The target is a bacterial Knr4/Smi1-like domain-containing protein.

Target sequence: MKNYLLDEGLFQYPESFKKLIELNLVDFDCWYLLDSEWALSLYEGLQERYPTRKLIPFAKRGDCDDTACFEIGKGNKVQLIHDFATEGWEQRKEFNDFWEWVEYAVKCMIEYNKEDGIE

Starting minibinder sequence: NPLYELYLLMSEKLKEFRKFVKKVEGLGKEEGIELVFEMKDKIMKEMDKEYREFRKENPDKLSEKELKQAFDILRSGLFELKNVVEKFKEKLKQ

The two are predicted to dock like this:
């Protein structure tokens, strides 16, 4: 099983995120949870592009640059970041916690599959 | 081998993108950024679509291990696509 946690001392992941990993719920068609190697690469890019924020990416859309992140200093909230946007224009949406983002991700998956003709 | 076919499709899309980025490097830095991002978005959508079609077309032919390998092929492709863009942006700083 792939590791989905960045360096354990860097950030304390919510138990809800660990639960999805435990259940192996990592592919929602258009949203994919990031293994540690991929997450680290995106983390480094986000730090370069948005240096005033401490964004911890955990999931990415496959068909665009939307990236779901925890943010140091923002508690359990989830930040939806449009990566590569001009600094200050990257924020798309904020979720109250990980479960709220999961609802959103599943909604995206359902809509995506309905558009492909899967009822 | 359907996994090998998927790998080749992703590799071809990456090759197409690298060639495009090289052409754009020769044209100019500011216009090049916008063109590279437009092509990246196109290639990303195509890679994701190929992965999803692969899963849909082979539901009973692939083991759990093979399905995970198909997912790894997509992740590697998306990861490399990101790396190409980051290298392009680094060259623009120089």
């Amino acid at each position: 099983m792939k590791n989905y946690l960045l360096d354990e001392g860097l950030f304390q992941y919510p138990e809800s995120f660990k639960k999805l990993i435990e259940l192996n719920l990592v592919d929602f068609d258009c949203w994919y949870l990031l293994d540690s190697e991929w997450a680290l690469s995106l983390y480094e890019g986000l730090q370069e592009r948005y240096p005033t924020r401490k964004l911890i990416p955990f999931a990415k859309r496959g068909d665009c640059d939307d990236t779901a992140c925890f943010e140091i200093g923002k508690g359990n909230k989830v930040q939806l970041i449009h990566d590569f946007a001009t600094e200050g224009w990257e924020q798309r949406k904020e979720f109250n916690d990980f479960w709220e983002w999961v609802e959103y991700a599943v909604k995206c998956m359902i809509e995506y599959n309905k558009e492909d003709g899967i009822e | 081998n359907p996994l090998y076919e998927l790998y080749l499709l992703m590799s071809e899309k990456l090759k197409e993108f690298r060639k495009f980025v090289k052409k754009v490097e020769g044209l100019g830095k500011e216009e090049g950024i916008e063109l590279v991002f437009e092509m990246k978005d196109k290639i990303m959508k195509e890679m994701d679509k190929e992965y999803r079609e692969f899963r849909k077309e082979n539901p009973d032919k692939l083991s759990e291990k093979e399905l995970k390998q198909a997912f790894d092929i997509l992740r590697s492709g998306l990861f490399e696509l990101k790396n190409v863009v980051e290298k392009f942006k680094e060259k623009l700083k120089q």

All structures and effects on binding described here were computed, and none was measured.

## Trial 1: R52Q/K56A

R52Q/K56A was predicted to destabilize the complex relative to the starting design, which remained the baseline. On the binder's second helix, Arg52 had hydrogen-bonded to the target's Tyr112 and paired with its Asp116, while Lys56 only grazed Asp116 and Ile118. The variant could not be placed reliably. Removing positive charge beside an acidic surface was a plausible cause, though the two mutations could not be separated.

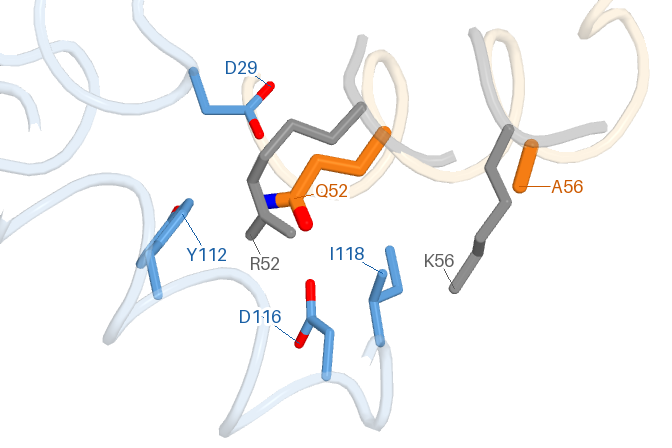
R52Q/K56A laid onto the earlier pose near target Asp29, Tyr112, Asp116 and Ile118, with old side chains gray, new ones orange and target residues blue. Each close-up shows one of several predicted models, with close polar atoms joined by dashes; only those that persist from model to model count as bonds in the text.

## Trial 2: Y51L/K82M

With Y51L/K82M, the binder was less likely to bind, by the model. Tyr51, on helix 2, had lain against target Tyr32 and hydrogen-bonded to Asp27. Lys82, on helix 3, had touched target Leu42 and hydrogen-bonded to Ser41. Both replacements kept a hydrophobic body but lacked the polar tip, which may explain why no dependable pose emerged.

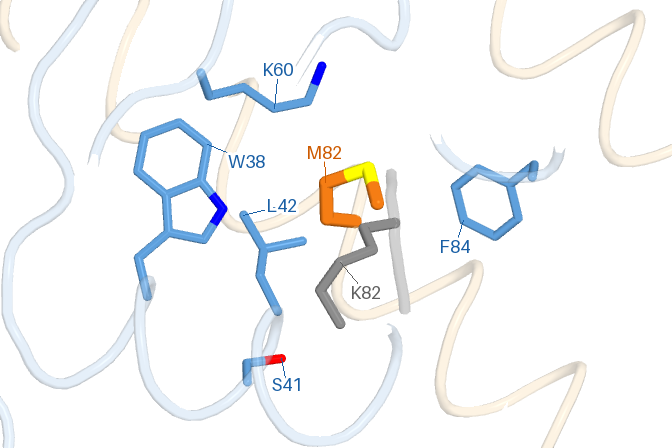
K82M with target Trp38, Ser41, Leu42, Lys60 and Phe84.

## Trial 3: R55Q

R55Q alone was computed to be unfavorable. The binder's Arg55 had formed salt bridges with Asp27 and Asp29 in a target loop, and with glutamine there the binding mode became uncertain. Glutamine can donate hydrogen bonds but is shorter and neutral, so this acidic loop probably called for arginine's charge and reach.

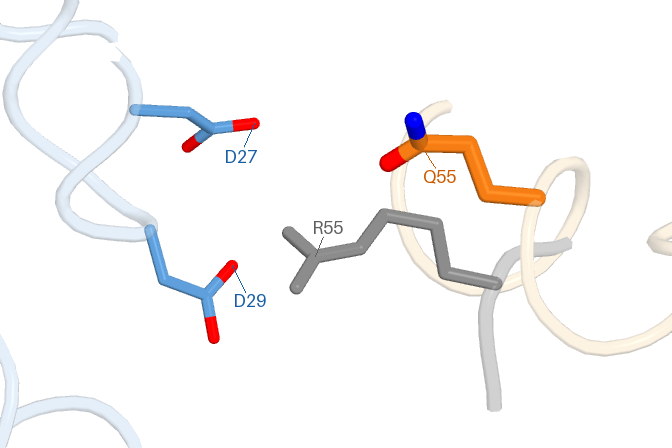
R55Q beside target Asp27 and Asp29.

## Trial 4: M44T/D48I

The M44T/D48I variant was expected to be a weaker binder, and its position on the target was unresolved. In the middle of helix 2, Met44 had rested on target Asp63 and Cys64, while Asp48 sat against Gly62 and hydrogen-bonded to Tyr32 and Tyr112. Threonine lacks methionine's reach, isoleucine's side chain cannot hydrogen-bond, and both are β-branched and less suited to a helix. Any of these could have contributed.

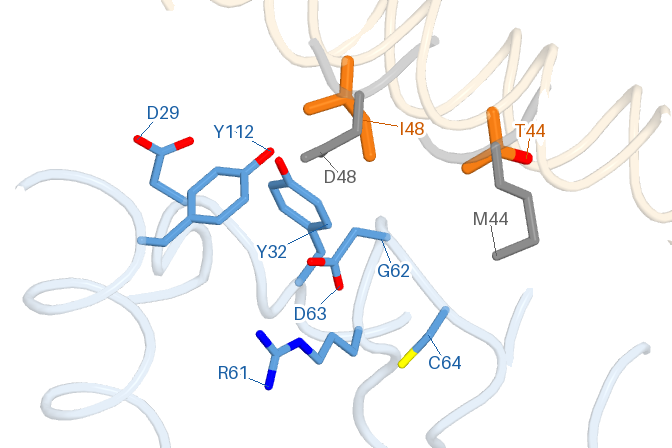
M44T/D48I with target Tyr32, Gly62, Asp63, Cys64 and Tyr112.

## Trial 5: L78D

L78D was predicted to stabilize the complex greatly, and it became the new baseline. Leu78, on the binder's helix 3, had simply leaned against target Trp38. Aspartate kept that contact and added a hydrogen bond, presumably to the indole NH. This directional bond may have helped fix the helix in place, despite the like charge of target Asp65 nearby.

The rest of the interface shifted too. The binder's Asp48 reached target Asp63, Phe71 reached Asp35, and Arg52 hydrogen-bonded to the backbone of Asp29. Meanwhile the binder's Tyr51 lost its hold on Asp27 and Tyr32, and Arg55 lost its salt bridge to Asp29. The mutation earned the credit, but the new hydrogen bond was not necessarily the whole reason.

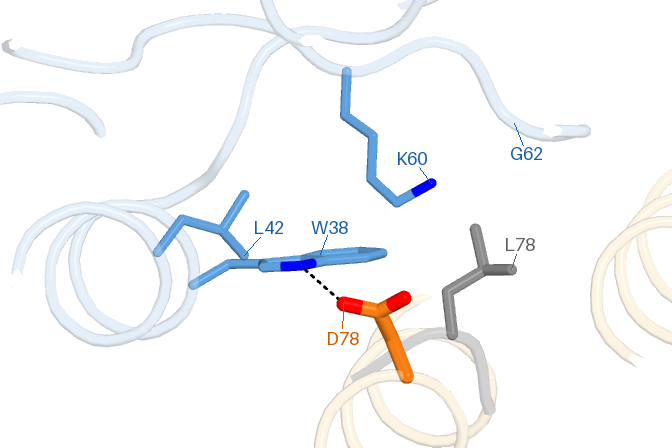
L78D with target Trp38, Leu42, Lys60 and Gly62.

## Trial 6: M44Q/R75K

Added to the L78D baseline, M44Q/R75K was computed to be unfavorable. Met44 had spanned target Asp63, Cys64 and Asp65. Glutamine still touched the first two and hydrogen-bonded to Asp65 and the Cys64 backbone. On helix 3, Lys75 preserved arginine's salt bridges to target Asp35 and Glu37, but fitted less closely against them and approached the like-charged Lys2. The added hydrogen bonds brought no net benefit, and this trial could not assign the loss to either mutation.

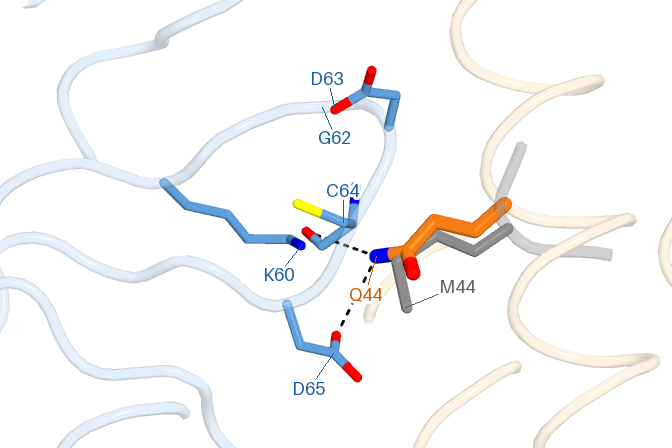
M44Q against target Asp63, Cys64 and Asp65.

## Trial 7: M44E/V85W

M44E/V85W was predicted to destabilize the complex severely, leaving no trustworthy pose. Glutamate put a negative charge where the binder's Met44 had lain between target Asp63 and Asp65. Tryptophan added considerable bulk where Val85, late in helix 3, had met target Phe84. Repulsion, crowding or both could account for the result.

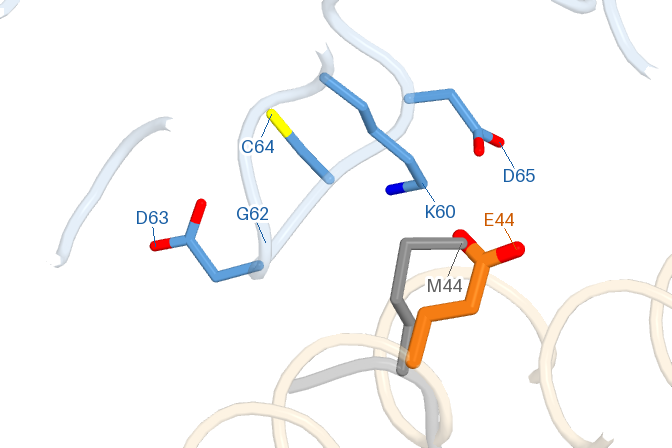
M44E laid onto the earlier pose beside target Asp63, Cys64 and Asp65.

## Trial 8: R55H/F71I

R55H/F71I made the design far less likely to bind, by the model. The binder's Arg55 had retained a salt bridge to target Asp27, and Phe71, on helix 3, had covered Tyr32, Asp35 and Trp38. Histidine is short and mostly neutral, and isoleucine has no flat ring to offer the target's aromatics. The variant had no well-defined placement, so these explanations rested on the old contacts.

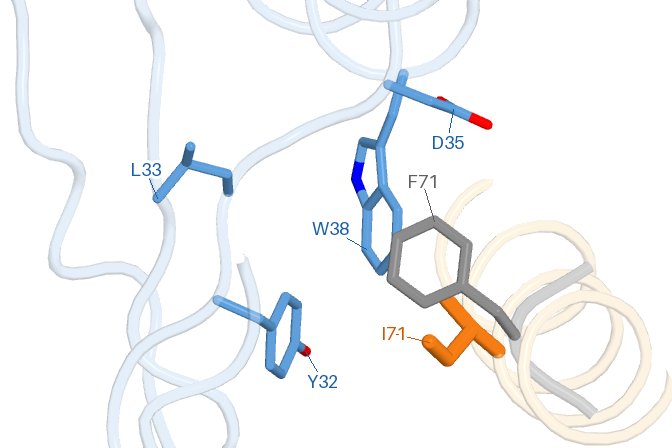
F71I laid onto the earlier pose near target Tyr32, Leu33, Asp35 and Trp38.

## Trial 9: F71V/V85A

A much weaker binder was expected from F71V/V85A. Both mutations trimmed hydrophobic side chains on helix 3, one facing target Tyr32 and Trp38 and the other facing Phe84. No clear pose was found. The smaller residues probably left these aromatic surfaces poorly covered, although the share of each was unknown.

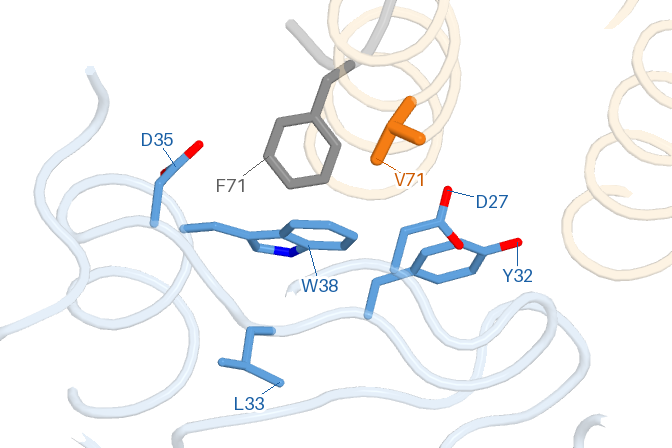
F71V with target Tyr32, Leu33, Asp35 and Trp38.

## Trial 10: Y51E/K82R

Y51E/K82R was computed to be highly unfavorable, and the model could not settle on a binding mode. In the baseline, the binder's Tyr51 only brushed target Asp27, but a glutamate there would bring like charges together. Lys82 lay against target Leu42 and Phe84 and paired with Asp65, close to Lys60. Arginine kept the charge, but its broader head may have fitted that site poorly.

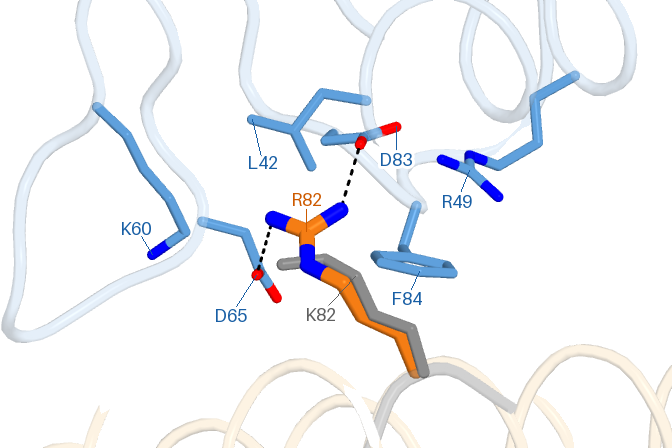
K82R among target Leu42, Lys60, Asp65 and Phe84.

## Trial 11: M44Q

On its own, M44Q was predicted to destabilize the complex. As in trial 6, glutamine hydrogen-bonded to target Asp65 and the Cys64 backbone. Elsewhere, the binder's Tyr51 regained Tyr32 and Arg52 exchanged its backbone bond at Asp29 for a salt bridge to Asp116, while Phe79 slipped off Glu37 and Trp38. Methionine's flexible, nonpolar chain apparently suited this loop better, perhaps because a partly buried amide must pay for shedding its water.

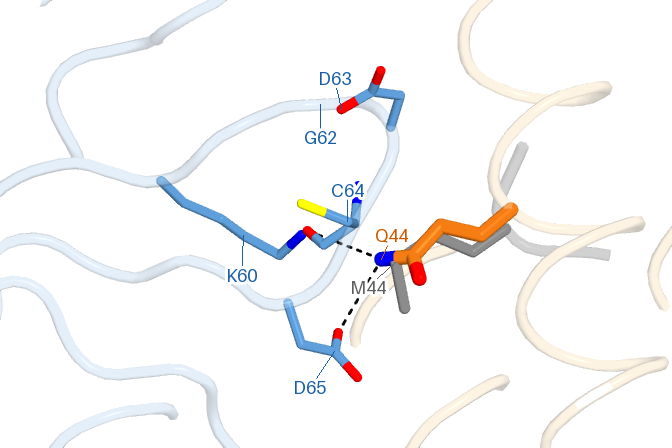
M44Q with the target loop from Gly62 to Asp65.

## Trial 12: R55F/R75L

The model rated R55F/R75L far less likely to bind and gave it no reliable orientation. The binder's Arg55 had paired with target Asp27, and Arg75 had paired with Asp35 and Glu37 while lying along Trp38. Hydrophobic replacements could form none of these salt bridges, and probably left the target's carboxylates without partners on both helices.

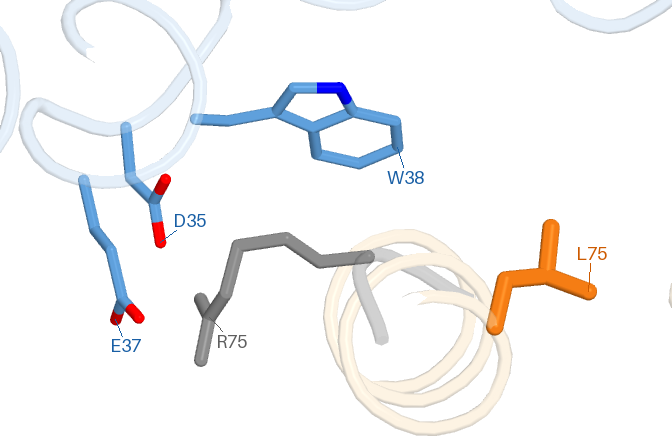
R75L laid onto the earlier pose beside target Asp35, Glu37 and Trp38.

## Trial 13: R52K

R52K was expected to give a weaker binder, despite conserving the charge. Like arginine, the binder's Lys52 touched target Asp29 and hydrogen-bonded to its backbone, and it also reached Tyr112. However, the salt bridge to Asp29 disappeared, and the binder's Lys68 moved against the like-charged target Lys2. Arginine's broad guanidinium group may be better at engaging backbone and carboxylate together.

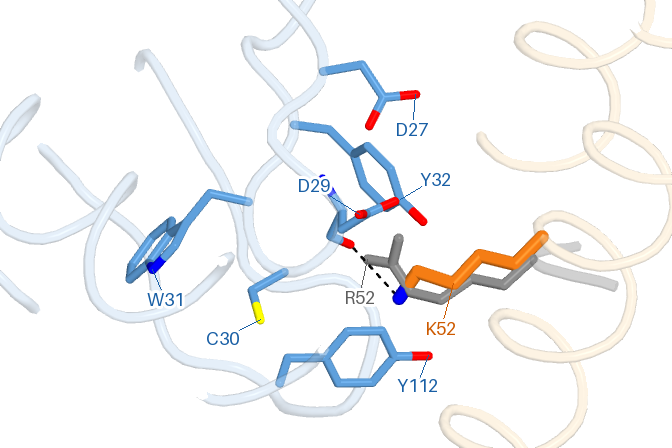
R52K near target Asp27, Asp29, Tyr32 and Tyr112.

## Trial 14: V85P

V85P was computed to be strongly unfavorable. The binder's Val85 had rested against target Phe84, and the proline variant could not be positioned with any certainty. Proline lacks the backbone NH that a helix needs, so it probably distorted this part of helix 3 as well as altering the contact.

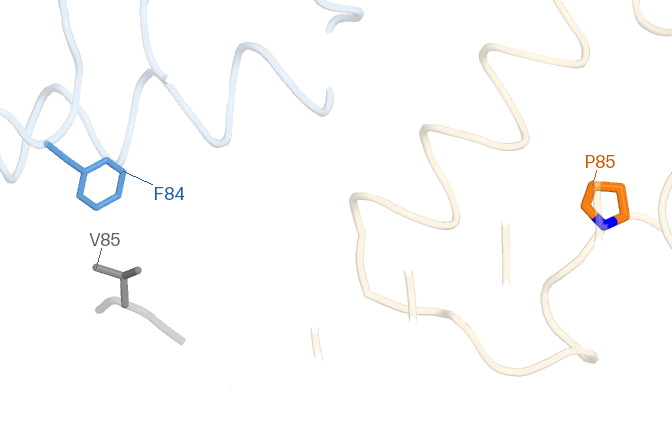
V85P laid onto the earlier pose next to target Phe84.

## Trial 15: I33L/F79L

I33L/F79L was predicted to stabilize the complex, and both mutations joined L78D in the baseline. Position 33, on helix 2, had no persistent target contact before or after. On helix 3, Leu79 kept phenylalanine's contacts with target Trp38 and Ser41 but no longer touched Glu37. The binder's Asp78 gained a salt bridge to target Lys60, and Glu86 came against Phe84. A smaller residue at 79 may have let the helix seat better, though an effect of Leu33 within the binder's fold could not be excluded.

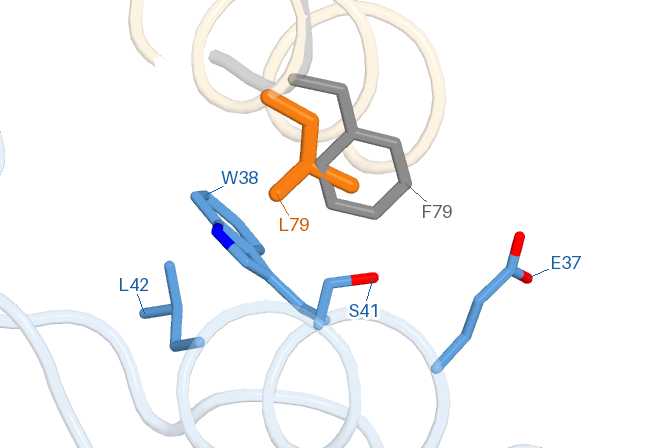
F79L with target Glu37, Trp38, Ser41 and Leu42.

## Trial 16: Y51F/R75K

Y51F/R75K was computed to be essentially neutral, and the baseline stayed as it was. The binder's Phe51 lay against target Tyr32 just as tyrosine had, and Lys75 kept the salt bridges to Asp35 and Glu37 and the contact with Trp38. Elsewhere, the binder's Asp48 gained a hydrogen bond to Tyr112, while Phe71 drew away from Asp35 and Trp38. Unless opposing effects cancelled, a ring at 51 and a positive charge at 75 seemed sufficient.

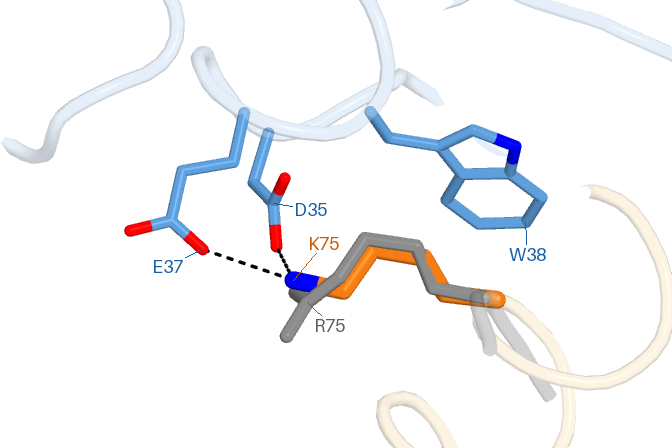
R75K with target Asp35, Glu37 and Trp38.

## Trial 17: D48L

With D48L, the design was less likely to bind, by the model. Leucine still touched target Gly62 and Asp63, but replaced aspartate's hydrogen bond to Tyr32 with a nonpolar contact, and the binder's Leu74 lost touch with that tyrosine. New bonds from the binder's Arg52 to target Asn113 and Asp116 did not compensate. The Tyr32 hydroxyl probably needed a polar partner, consistent with the D48I-containing variant in trial 4.

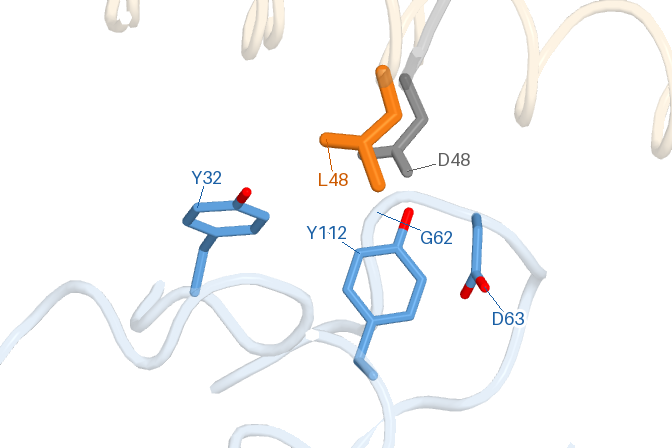
D48L among target Tyr32, Gly62, Asp63 and Tyr112.

## Trial 18: M44Q/R75K

On the I33L/L78D/F79L baseline, M44Q/R75K was again predicted to destabilize the complex. The binder's Gln44 hydrogen-bonded to target Asp65, and Lys75 kept its salt bridges, but Lys45 lost its hydrogen bond to the Asp63 backbone. Because M44Q had been computed as unfavorable alone, and R75K tolerated alongside Y51F, glutamine was the likelier cause.

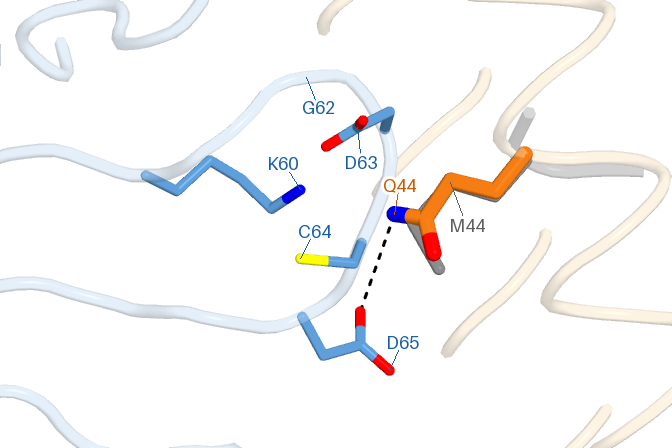
M44Q beside target Asp63, Cys64 and Asp65.

## The final design

The best design was I33L/L78D/F79L, from trial 15. It had a confidently modelled interface and was expected to be a much stronger binder than the starting design.

Final sequence: NPLYELYLLMSEKLKEFRKFVKKVEGLGKEEGLELVFEMKDKIMKEMDKEYREFRKENPDKLSEKELKQAFDILRSGDLELKNVVEKFKEKLKQ

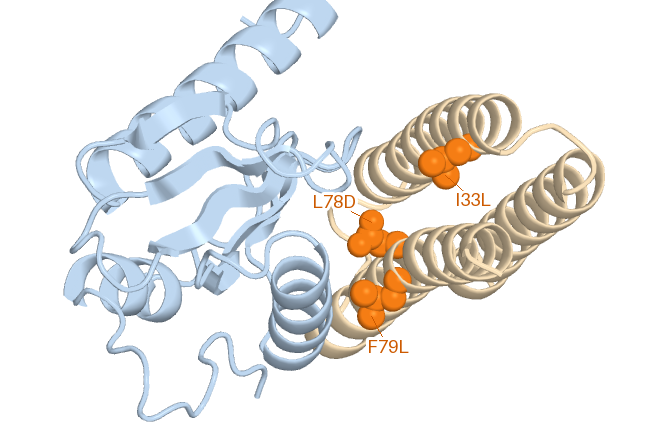
The final complex, with the target pale blue, the binder pale orange and the side chains of I33L/L78D/F79L as orange spheres.

## What this target wants

The predictions favored a binder that covered the target's exposed aromatics while satisfying their polar groups. The clearest case was Asp78 on helix 3, which hydrogen-bonded to target Trp38 and, in the final design, paired with Lys60. Asp48 on helix 2 did similar work at Tyr32. Leucine was less favorable at both positions.

Around the target's acidic residues, the model favored positive side chains: arginine at 52 and 55 near Asp27, Asp29 and Tyr112, and arginine or probably lysine at 75 for Asp35 and Glu37. For nonpolar contact it favored Met44 against the Asp63–Asp65 loop. Evidence from paired mutations also supported aromatic rings at 51 and 71 near Tyr32 and Trp38, Leu79 by Trp38, Lys82 by Leu42 and Asp65, and a modestly sized valine at 85 against Phe84.

The predictions argued against neutralizing the arginines, introducing acids at 44 or 51, shrinking Phe71 and putting proline into helix 3. They also argued against trading Met44 for glutamine, whose extra hydrogen bonds came with weaker predicted binding.